Designing a minibinder against a DUF5133 domain from Streptomyces

Our target is a DUF5133 domain-containing protein from Streptomyces, possibly one domain of a longer protein. The binder is an 83-residue minibinder built from helices. Everything I say about structure, contacts or binding comes from computational prediction; none of it has been measured at the bench.

Target sequence: MLLPDRHLVADLLSRYRAWERLVLADPLDTTTRSRFEDVAYTLCVLMGQRTAREAIVKAEAYLRRIKPVPIFPEGTERVGPGVGDRP
Starting binder sequence: SVREMWEILVRFIEGFARLMRRVAGTRASRREKERIKREAIEDLRHRFEHKLEEAKRRGKVSEREAREIRREANRNMRLMEDL

Structure prediction before any mutation:
Amino acid sequence: MLLPDRHLVADLLSRYRAWERLVLADPLDTTTRSRFEDVAYTLCVLMGQRTAREAIVKAEAYLRRIKPVPIFPEGTERVGPGVGDRP
Amino acid sequence: SVREMWEILVRFIEGFARLMRRVAGTRASRREKERIKREAIEDLRHRFEHKLEEAKRRGKVSEREAREIRREANRNMRLMEDL
Repeated sequence: MLLPDRHLVADLLSRYRAWERLVLADPLDTTTRSRFEDVAYTLCVLMGQRTAREAIVKAEAYLRRIKPVPIFPEGTERVGPGVGDRP
Repeated sequence: SVREMWEILVRFIEGFARLMRRVAGTRASRREKERIKREAIEDLRHRFEHKLEEAKRRGKVSEREAREIRREANRNMRLMEDL
């Protein structure tokens, strides 16, 4: 299974946290809130999760690993039919 | 490359999020907003598929890699329809 590039996930998570801090610093700034919501949506979609909380958990777990573990939320297909990149 | 395809997918998702936020702020009906969403996702799917086929033709991704990327992109777009 192919996983999103770790640098992309790290960048997205970093942007999420930066916008979160800005929203907390000025809760009435609708532009800031809009940017925060856009990045939160993107993170959810990329990580296959319906909530930002779940997406963050997945992203953080992914980034902590030295070697990627397949993140395959489901279907009936088991991970690994193309095991070891056997082209 | 596979990295480049993921970068493209992320940019597409980000653009979609911005579009849907703009649409949410309009006076359009719920049904019309849903139609705009479906059309936007279909457009993104076609554009992403075009990029993926081009990458395959240029040897930047293998056939197996293209199939896996397509599967993941489709999963993401199904989630976008539901969110």

The site on the target has three parts: the loop at the start of the chain, Met1 to Asp5; the helix just after it, around Leu8, Leu12 and Arg15; and a second helix from Ser34 to Leu46, running into a loop at Gly48 to Arg50. It is a mixed surface. Leu2, Leu3, Pro4, Val45 and Leu46 are nonpolar, Tyr41 offers an aromatic ring, and Glu37 and Asp38 form an acidic patch.

The starting binder meets this site with its first and third helices. On helix 1, Trp6 sits against the target's Leu3 and Pro4, Ile13 and Phe16 reach Tyr41, and Arg21 pairs with Glu37 and Asp38. On helix 3, Asn76, Leu79 and Met80 line up near Val45 and Gly48, with Asp82 beside Arg50. Each mutant below is compared with the best design so far, which I call the template.

1. The first mutant carries two edits, alanine in place of Arg21 and valine in place of Asp82. It is predicted to bind more weakly, so the template stays as it is. In the template, Arg21 packs on the target's Ser34 and Glu37 and forms salt bridges with Glu37 and Asp38, while Asp82 forms one with Arg50. Ala21 only grazes Thr42, Val82 only grazes Arg50, and the whole binder shifts in the model. A likely reason is the loss of charge pairing at both ends, though the two edits can't be separated here.

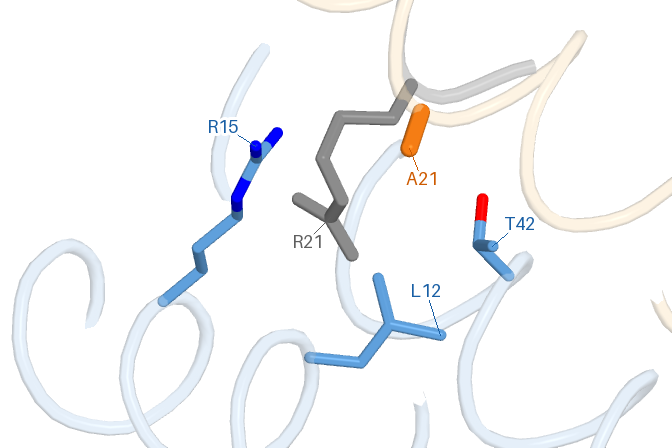
Close-up of alanine in place of Arg21, with the old binder laid onto the new pose: old side chain gray, new one orange, and target residues Leu12, Arg15 and Thr42 blue. Throughout, dashed lines are the polar contacts of just the one model drawn; the text counts only contacts that most of the models share.

2. Next come glutamine in place of Arg3 and methionine in place of Glu14, both on helix 1. This mutant is expected to be a stronger binder, and it becomes the template. Arg3 had a salt bridge with the target's Asp5 and a hydrogen bond to His7; Gln3 merely packs on Asp5. Glu14 had a salt bridge with Arg15 and packed on Thr42; Met14 keeps only the packing. So charged contacts disappear while the prediction improves. Perhaps a nonpolar side chain at 14 suits its surroundings better than a charged one, but the edits arrive together and neither earns the credit alone.

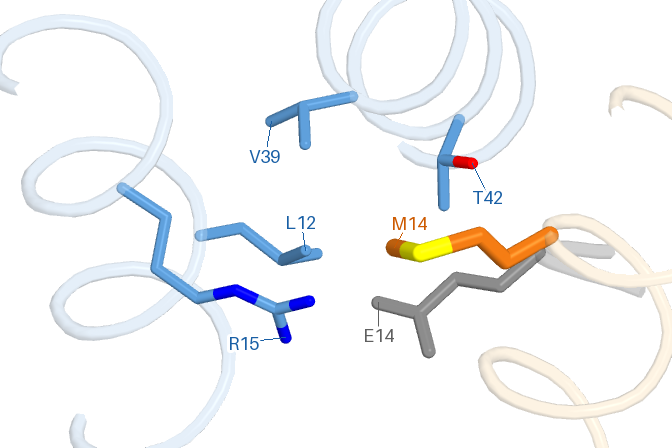
Close-up of methionine in place of Glu14, with target residues Leu12, Arg15, Val39 and Thr42.

3. Now aspartate replaces Met14, and tryptophan replaces Asn76 on helix 3. The pair is expected to hurt badly, and the template is kept. On paper the contacts look richer: Asp14 gains a salt bridge with the target's Arg15 and a hydrogen bond to Thr42, and Trp76 spreads from Val45 to Pro4 and Leu46. Contacts alone, then, do not explain the fall. One possibility is that position 14 pays a price for carrying a charge, but the bulky Trp76 could equally be at fault.

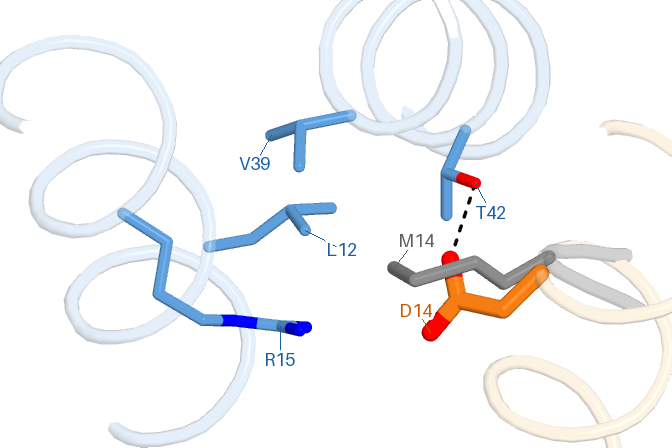
Close-up of aspartate in place of Met14, with target residues Leu12, Arg15, Val39 and Thr42.

4. Back on helix 1, this mutant has glutamine in place of Trp6 and serine in place of Ala17. It is predicted to bind more tightly and takes over as the template. Trp6 packs on the target's Leu2, Leu3 and Pro4; Gln6 gives up that packing, and its side chain instead hydrogen-bonds to the backbone of Leu3 and Asp5. Ser17 still packs on Asp38 and Tyr41, as Ala17 did, and adds a hydrogen bond to Asp38. Both edits bring polar groups to polar partners, which may be why the pair does well; which one matters more is open.

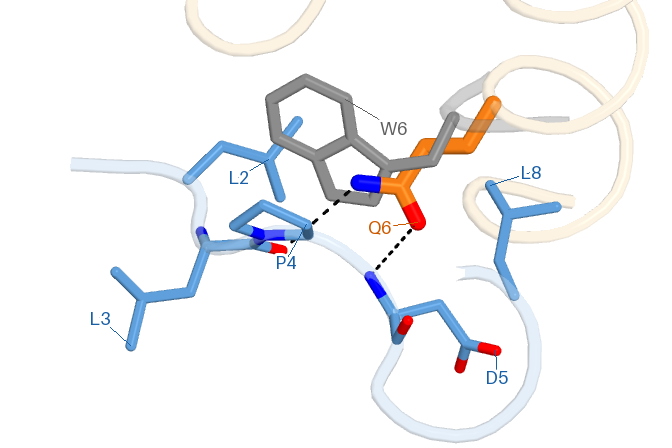
Close-up of glutamine in place of Trp6, with target residues Leu2, Leu3, Pro4, Asp5 and Leu8.

5. The fifth mutant puts tryptophan in place of Gln6 and glutamate in place of Met14, returning both positions to their starting residues while Gln3 and Ser17 stay. It is predicted to bind more weakly, and the template holds. Trp6 regains its packing on the target's Leu2, Leu3 and Pro4, and touches Leu46 too, but the hydrogen bonds to the loop backbone are gone. Glu14 recovers its salt bridge with Arg15. Losing the polar link at position 6 may outweigh the added bulk, though the edit at 14 is an equally good suspect.

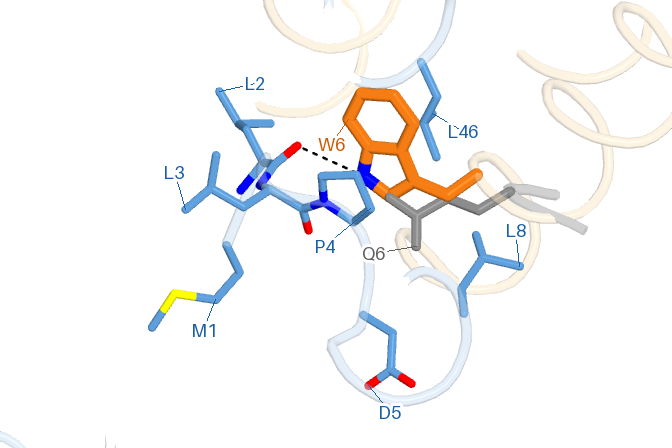
Close-up of tryptophan in place of Gln6, with target residues Met1, Leu2, Leu3, Pro4, Asp5, Leu8 and Leu46.

6. Here lysine stands in place of Glu7 and isoleucine in place of Arg21. The mutant is predicted to bind far more weakly, and the template does not change. In the template, Glu7 just brushes the target's Leu8, whereas Arg21 packs on Ser34 and pairs with Glu37 and Asp38. With the edits in, the model no longer settles on a trustworthy arrangement, so there are no new contacts to read. Isoleucine cannot answer the acidic patch, a plausible cause, but Lys7 is not cleared.

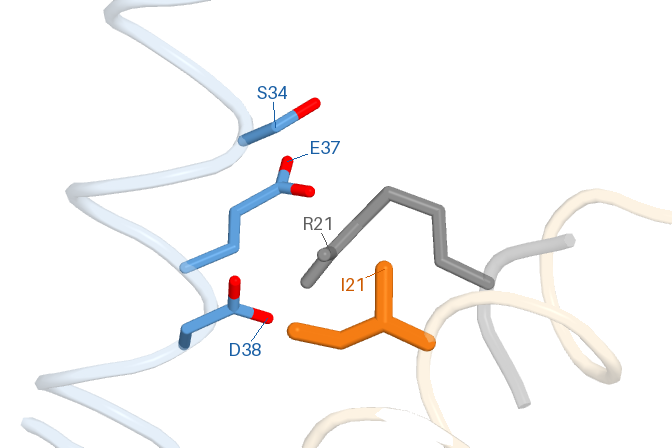
Close-up of isoleucine in place of Arg21, laid onto the earlier design's pose, with target residues Ser34, Glu37 and Asp38.

7. Two tyrosines come next, one in place of Gln3 and one in place of Arg21. This too is expected to be a much weaker binder, and the template stands. Gln3 makes only light contact with the target's Asp5, while Arg21 is in its usual place against Ser34, Glu37 and Asp38. Again the model gives no reliable placement. Tyrosine is large and can hydrogen-bond, but it carries no positive charge for the acidic pair, which may be what counts; Tyr3 could also contribute.

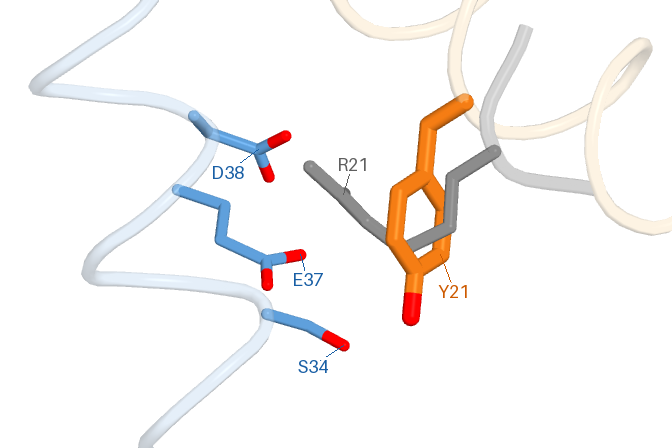
Close-up of tyrosine in place of Arg21, laid onto the earlier design's pose, with target residues Ser34, Glu37 and Asp38.

8. The eighth mutant has alanine in place of Phe16 on helix 1 and tyrosine in place of Ile69 on helix 3. A large loss of binding is predicted, and the template is retained. Phe16 packs on the target's Tyr41, and Ile69 packs on Leu2. Neither contact can be followed into the mutant, because its pose is not dependable. Ala16 removes the whole aromatic ring facing Tyr41, a reasonable suspect, but the bulkier Tyr69 may share the blame.

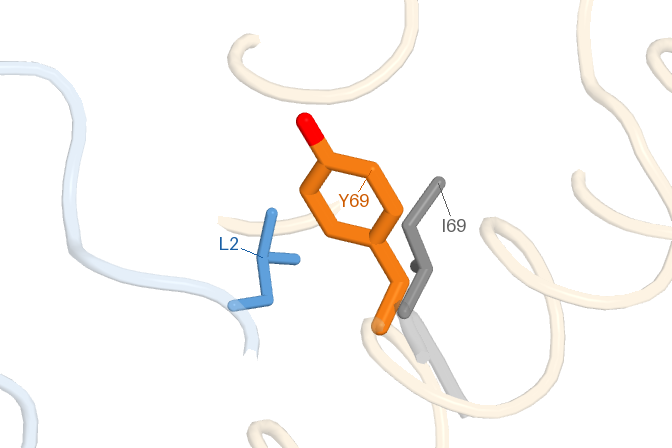
Close-up of tyrosine in place of Ile69, laid onto the earlier design's pose, with target residue Leu2.

9. This time leucine replaces Phe16, and aspartate replaces Glu68 on helix 3. The mutant is predicted to bind far more weakly, leaving the template in place. Phe16 is again the residue against the target's Tyr41; Glu68 has only a faint contact with Leu2. The model once more fails to commit to a pose. Leucine is nonpolar and fairly large but has no ring, so aromatic character at 16 may be what is missed, if that edit is the cause.

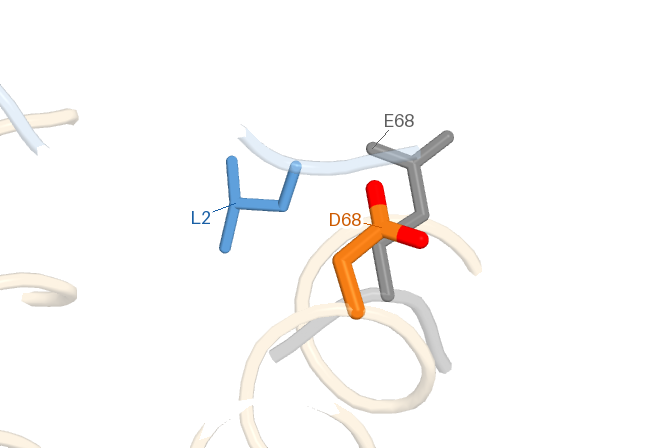
Close-up of aspartate in place of Glu68, laid onto the earlier design's pose, with target residue Leu2.

10. Two phenylalanines go onto helix 3, one in place of Glu72 and one in place of Leu79. The mutant is expected to be a stronger binder, and it becomes the template. Glu72 scarcely meets the target's Leu2 and Leu46; Phe72 packs on both and on Pro4. Leu79 already packs on Val45 and Gly48, and Phe79 extends to Gln49. The simplest reading is that a nonpolar ring at 72 suits a nonpolar patch better than a charge does, but Phe79 arrives with it.

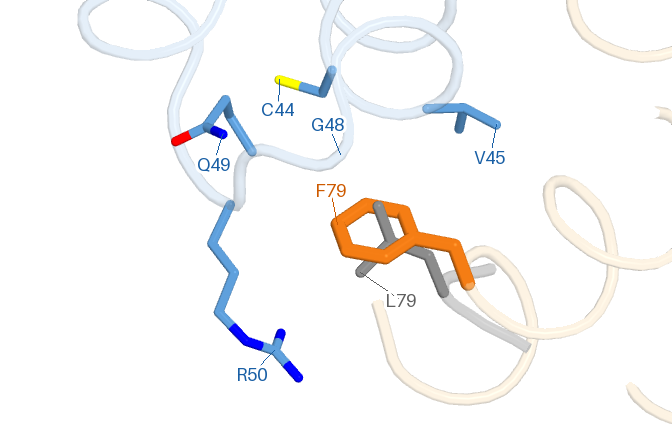
Close-up of phenylalanine in place of Leu79, with target residues Cys44, Val45, Gly48, Gln49 and Arg50.

11. Valine now takes the place of Phe16, and proline the place of Asn76. Together they are expected to hurt a great deal, and the template remains. Yet Val16 still packs on the target's Tyr41, and Pro76 still packs on Val45, even adding a hydrogen bond from its backbone to Tyr41. Elsewhere, Val2 loses Leu2 and Gln3 loses Asp5. The local contacts don't account for so large a drop. Proline generally fits poorly within a helix, which may be part of it, as may the smaller side chain at 16.

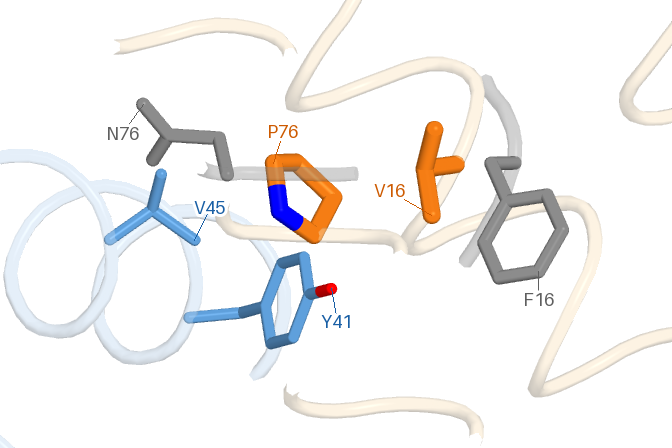
Close-up of proline in place of Asn76 and valine in place of Phe16, with the old binder laid onto the new pose and target residues Tyr41 and Val45.

12. The twelfth mutant pairs glutamine in place of Asn76 with glutamate in place of Asp82. It is predicted to bind about as tightly as the template, which is kept. Asn76 packs on the target's Val45, while Gln76 touches Val45 and Leu46 only lightly. At 82, the hydrogen bond to Arg50 comes from the binder's backbone, and it is there with either residue. Both edits are conservative in chemistry, which fits the flat result.

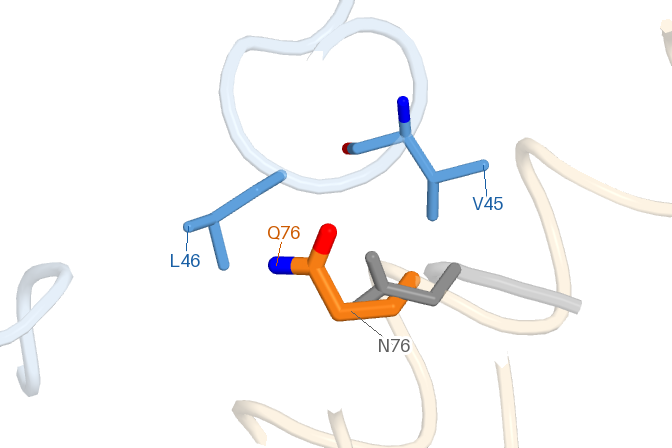
Close-up of glutamine in place of Asn76, with target residues Val45 and Leu46.

13. Glutamine in place of Glu7 and aspartate in place of Glu68 make up this mutant. No real change in binding is predicted, and the template carries on. Residue 7 skims the target's Leu8 and residue 68 skims Leu2, before and after alike. Side chains that contribute so little contact probably have little to lose. Asp68 also appeared in the ninth mutant, so its harmlessness here shifts suspicion there towards Leu16, though the template has changed since.

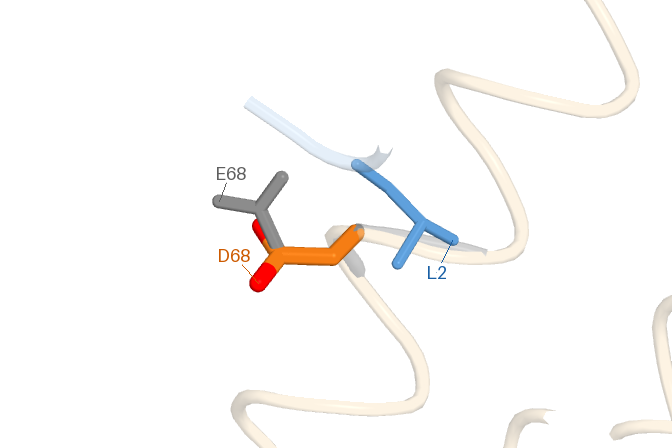
Close-up of aspartate in place of Glu68, with the old binder laid onto the new pose and target residue Leu2.

14. Now glutamate replaces Gln6 and isoleucine replaces Phe79. The mutant is expected to bind about as well as the template, which is not replaced. Glu6 keeps a side-chain hydrogen bond to the backbone of the target's Asp5 and packs on Leu3, Pro4, Asp5 and Leu8, but loses the bond to Leu3 and brings a negative charge close to Asp5. Ile79 holds on to Val45 and lets go of Gly48 and Gln49. Gains and losses may roughly cancel.

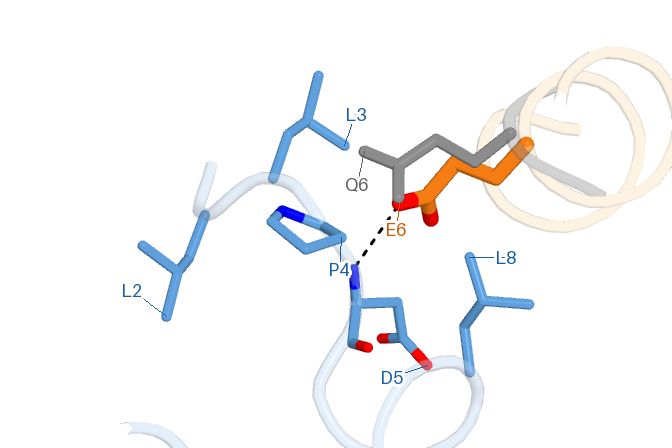
Close-up of glutamate in place of Gln6, with target residues Leu2, Leu3, Pro4, Asp5 and Leu8.

15. In this mutant, glycine is in place of Arg18 and histidine in place of Arg21. Predicted binding is essentially level, so the template stays. Arg18 hardly meets the target's Asp38, while Gly18 forms a hydrogen bond to it through the backbone. His21 gives up the salt bridges with Glu37 and Asp38, yet packs on Glu37 and hydrogen-bonds to Asp38. That remaining polar contact with the acidic patch may be why this replacement is tolerated.

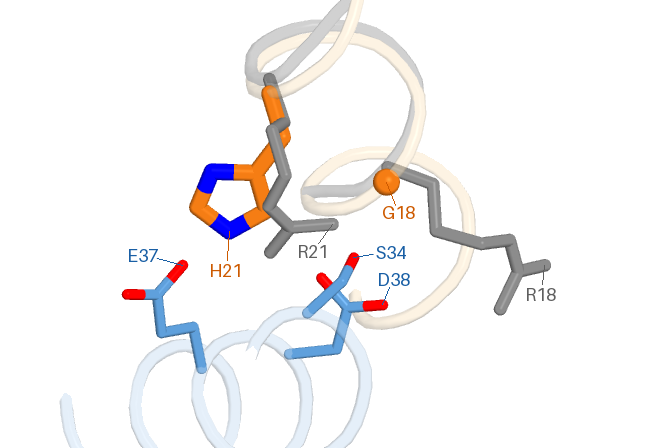
Close-up of histidine in place of Arg21 and glycine in place of Arg18, with target residues Ser34, Glu37 and Asp38.

16. Isoleucine in place of Val2 and glutamine in place of Phe79 come together here. The mutant is predicted to bind about as tightly as the template, which is unchanged. Ile2 packs on the target's Leu2 just as Val2 did. Gln79 keeps Val45 and Gly48, and its side chain hydrogen-bonds to the backbone of Gln49. A polar contact there may stand in for the ring.

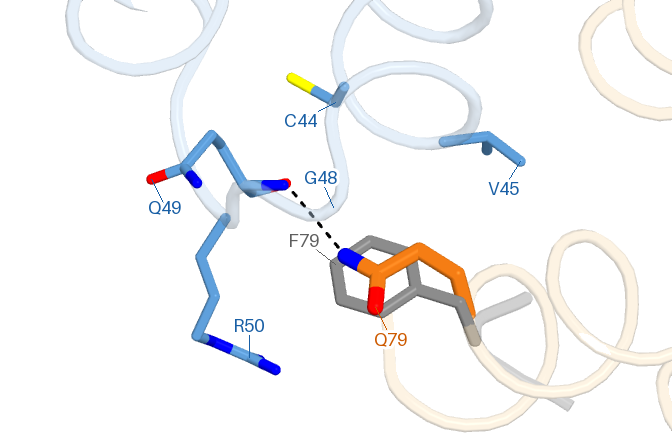
Close-up of glutamine in place of Phe79, with target residues Cys44, Val45, Gly48, Gln49 and Arg50.

The best design of the run is therefore the tenth mutant. It differs from the starting binder by Gln3, Gln6, Met14, Ser17, Phe72 and Phe79, and is predicted to bind far more tightly than that start.

Final binder sequence: SVQEMQEILVRFIMGFSRLMRRVAGTRASRREKERIKREAIEDLRHRFEHKLEEAKRRGKVSEREAREIRRFANRNMRFMEDL

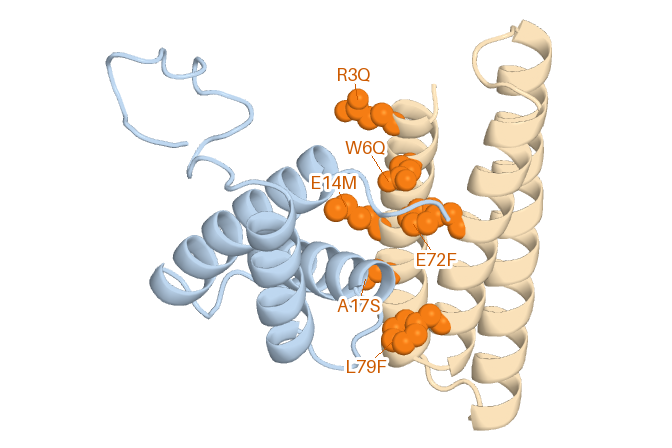
The whole final complex, target pale blue and binder pale orange, with the side chains that differ from the start as orange spheres.

So what does this target want from a binder? The predictions favor a first helix that changes character along its length. Near the target's opening loop, position 6 does well with a polar side chain that can hydrogen-bond to the loop backbone; glutamine and glutamate come out level, while tryptophan appears only in weaker designs. Position 14 favors nonpolar methionine over an acid, even though an acid can pair with Arg15. Position 16 should probably stay phenylalanine, facing Tyr41: alanine, leucine and valine all accompany large losses, though always beside a second edit. Position 21 should offer something to Glu37 and Asp38. Arginine does so, histidine seems acceptable, and alanine, isoleucine and tyrosine all appear in weaker mutants.

On the third helix, phenylalanine at 72 is favored for covering Leu2, Pro4 and Leu46, with the caution that it was never tested alone. Position 79 is forgiving, since isoleucine and glutamine do about as well as phenylalanine. At 76, asparagine or glutamine is the safer choice; tryptophan and proline both coincide with steep drops. Val10, Ile13 and Met80 also touch the target but were never varied, so they are best left alone.

What to avoid, on this evidence, is removing the polar partner of the acidic patch, trimming the ring at 16, or judging an edit by the number of contacts it adds. Several mutants gain contacts and are still predicted to bind more weakly.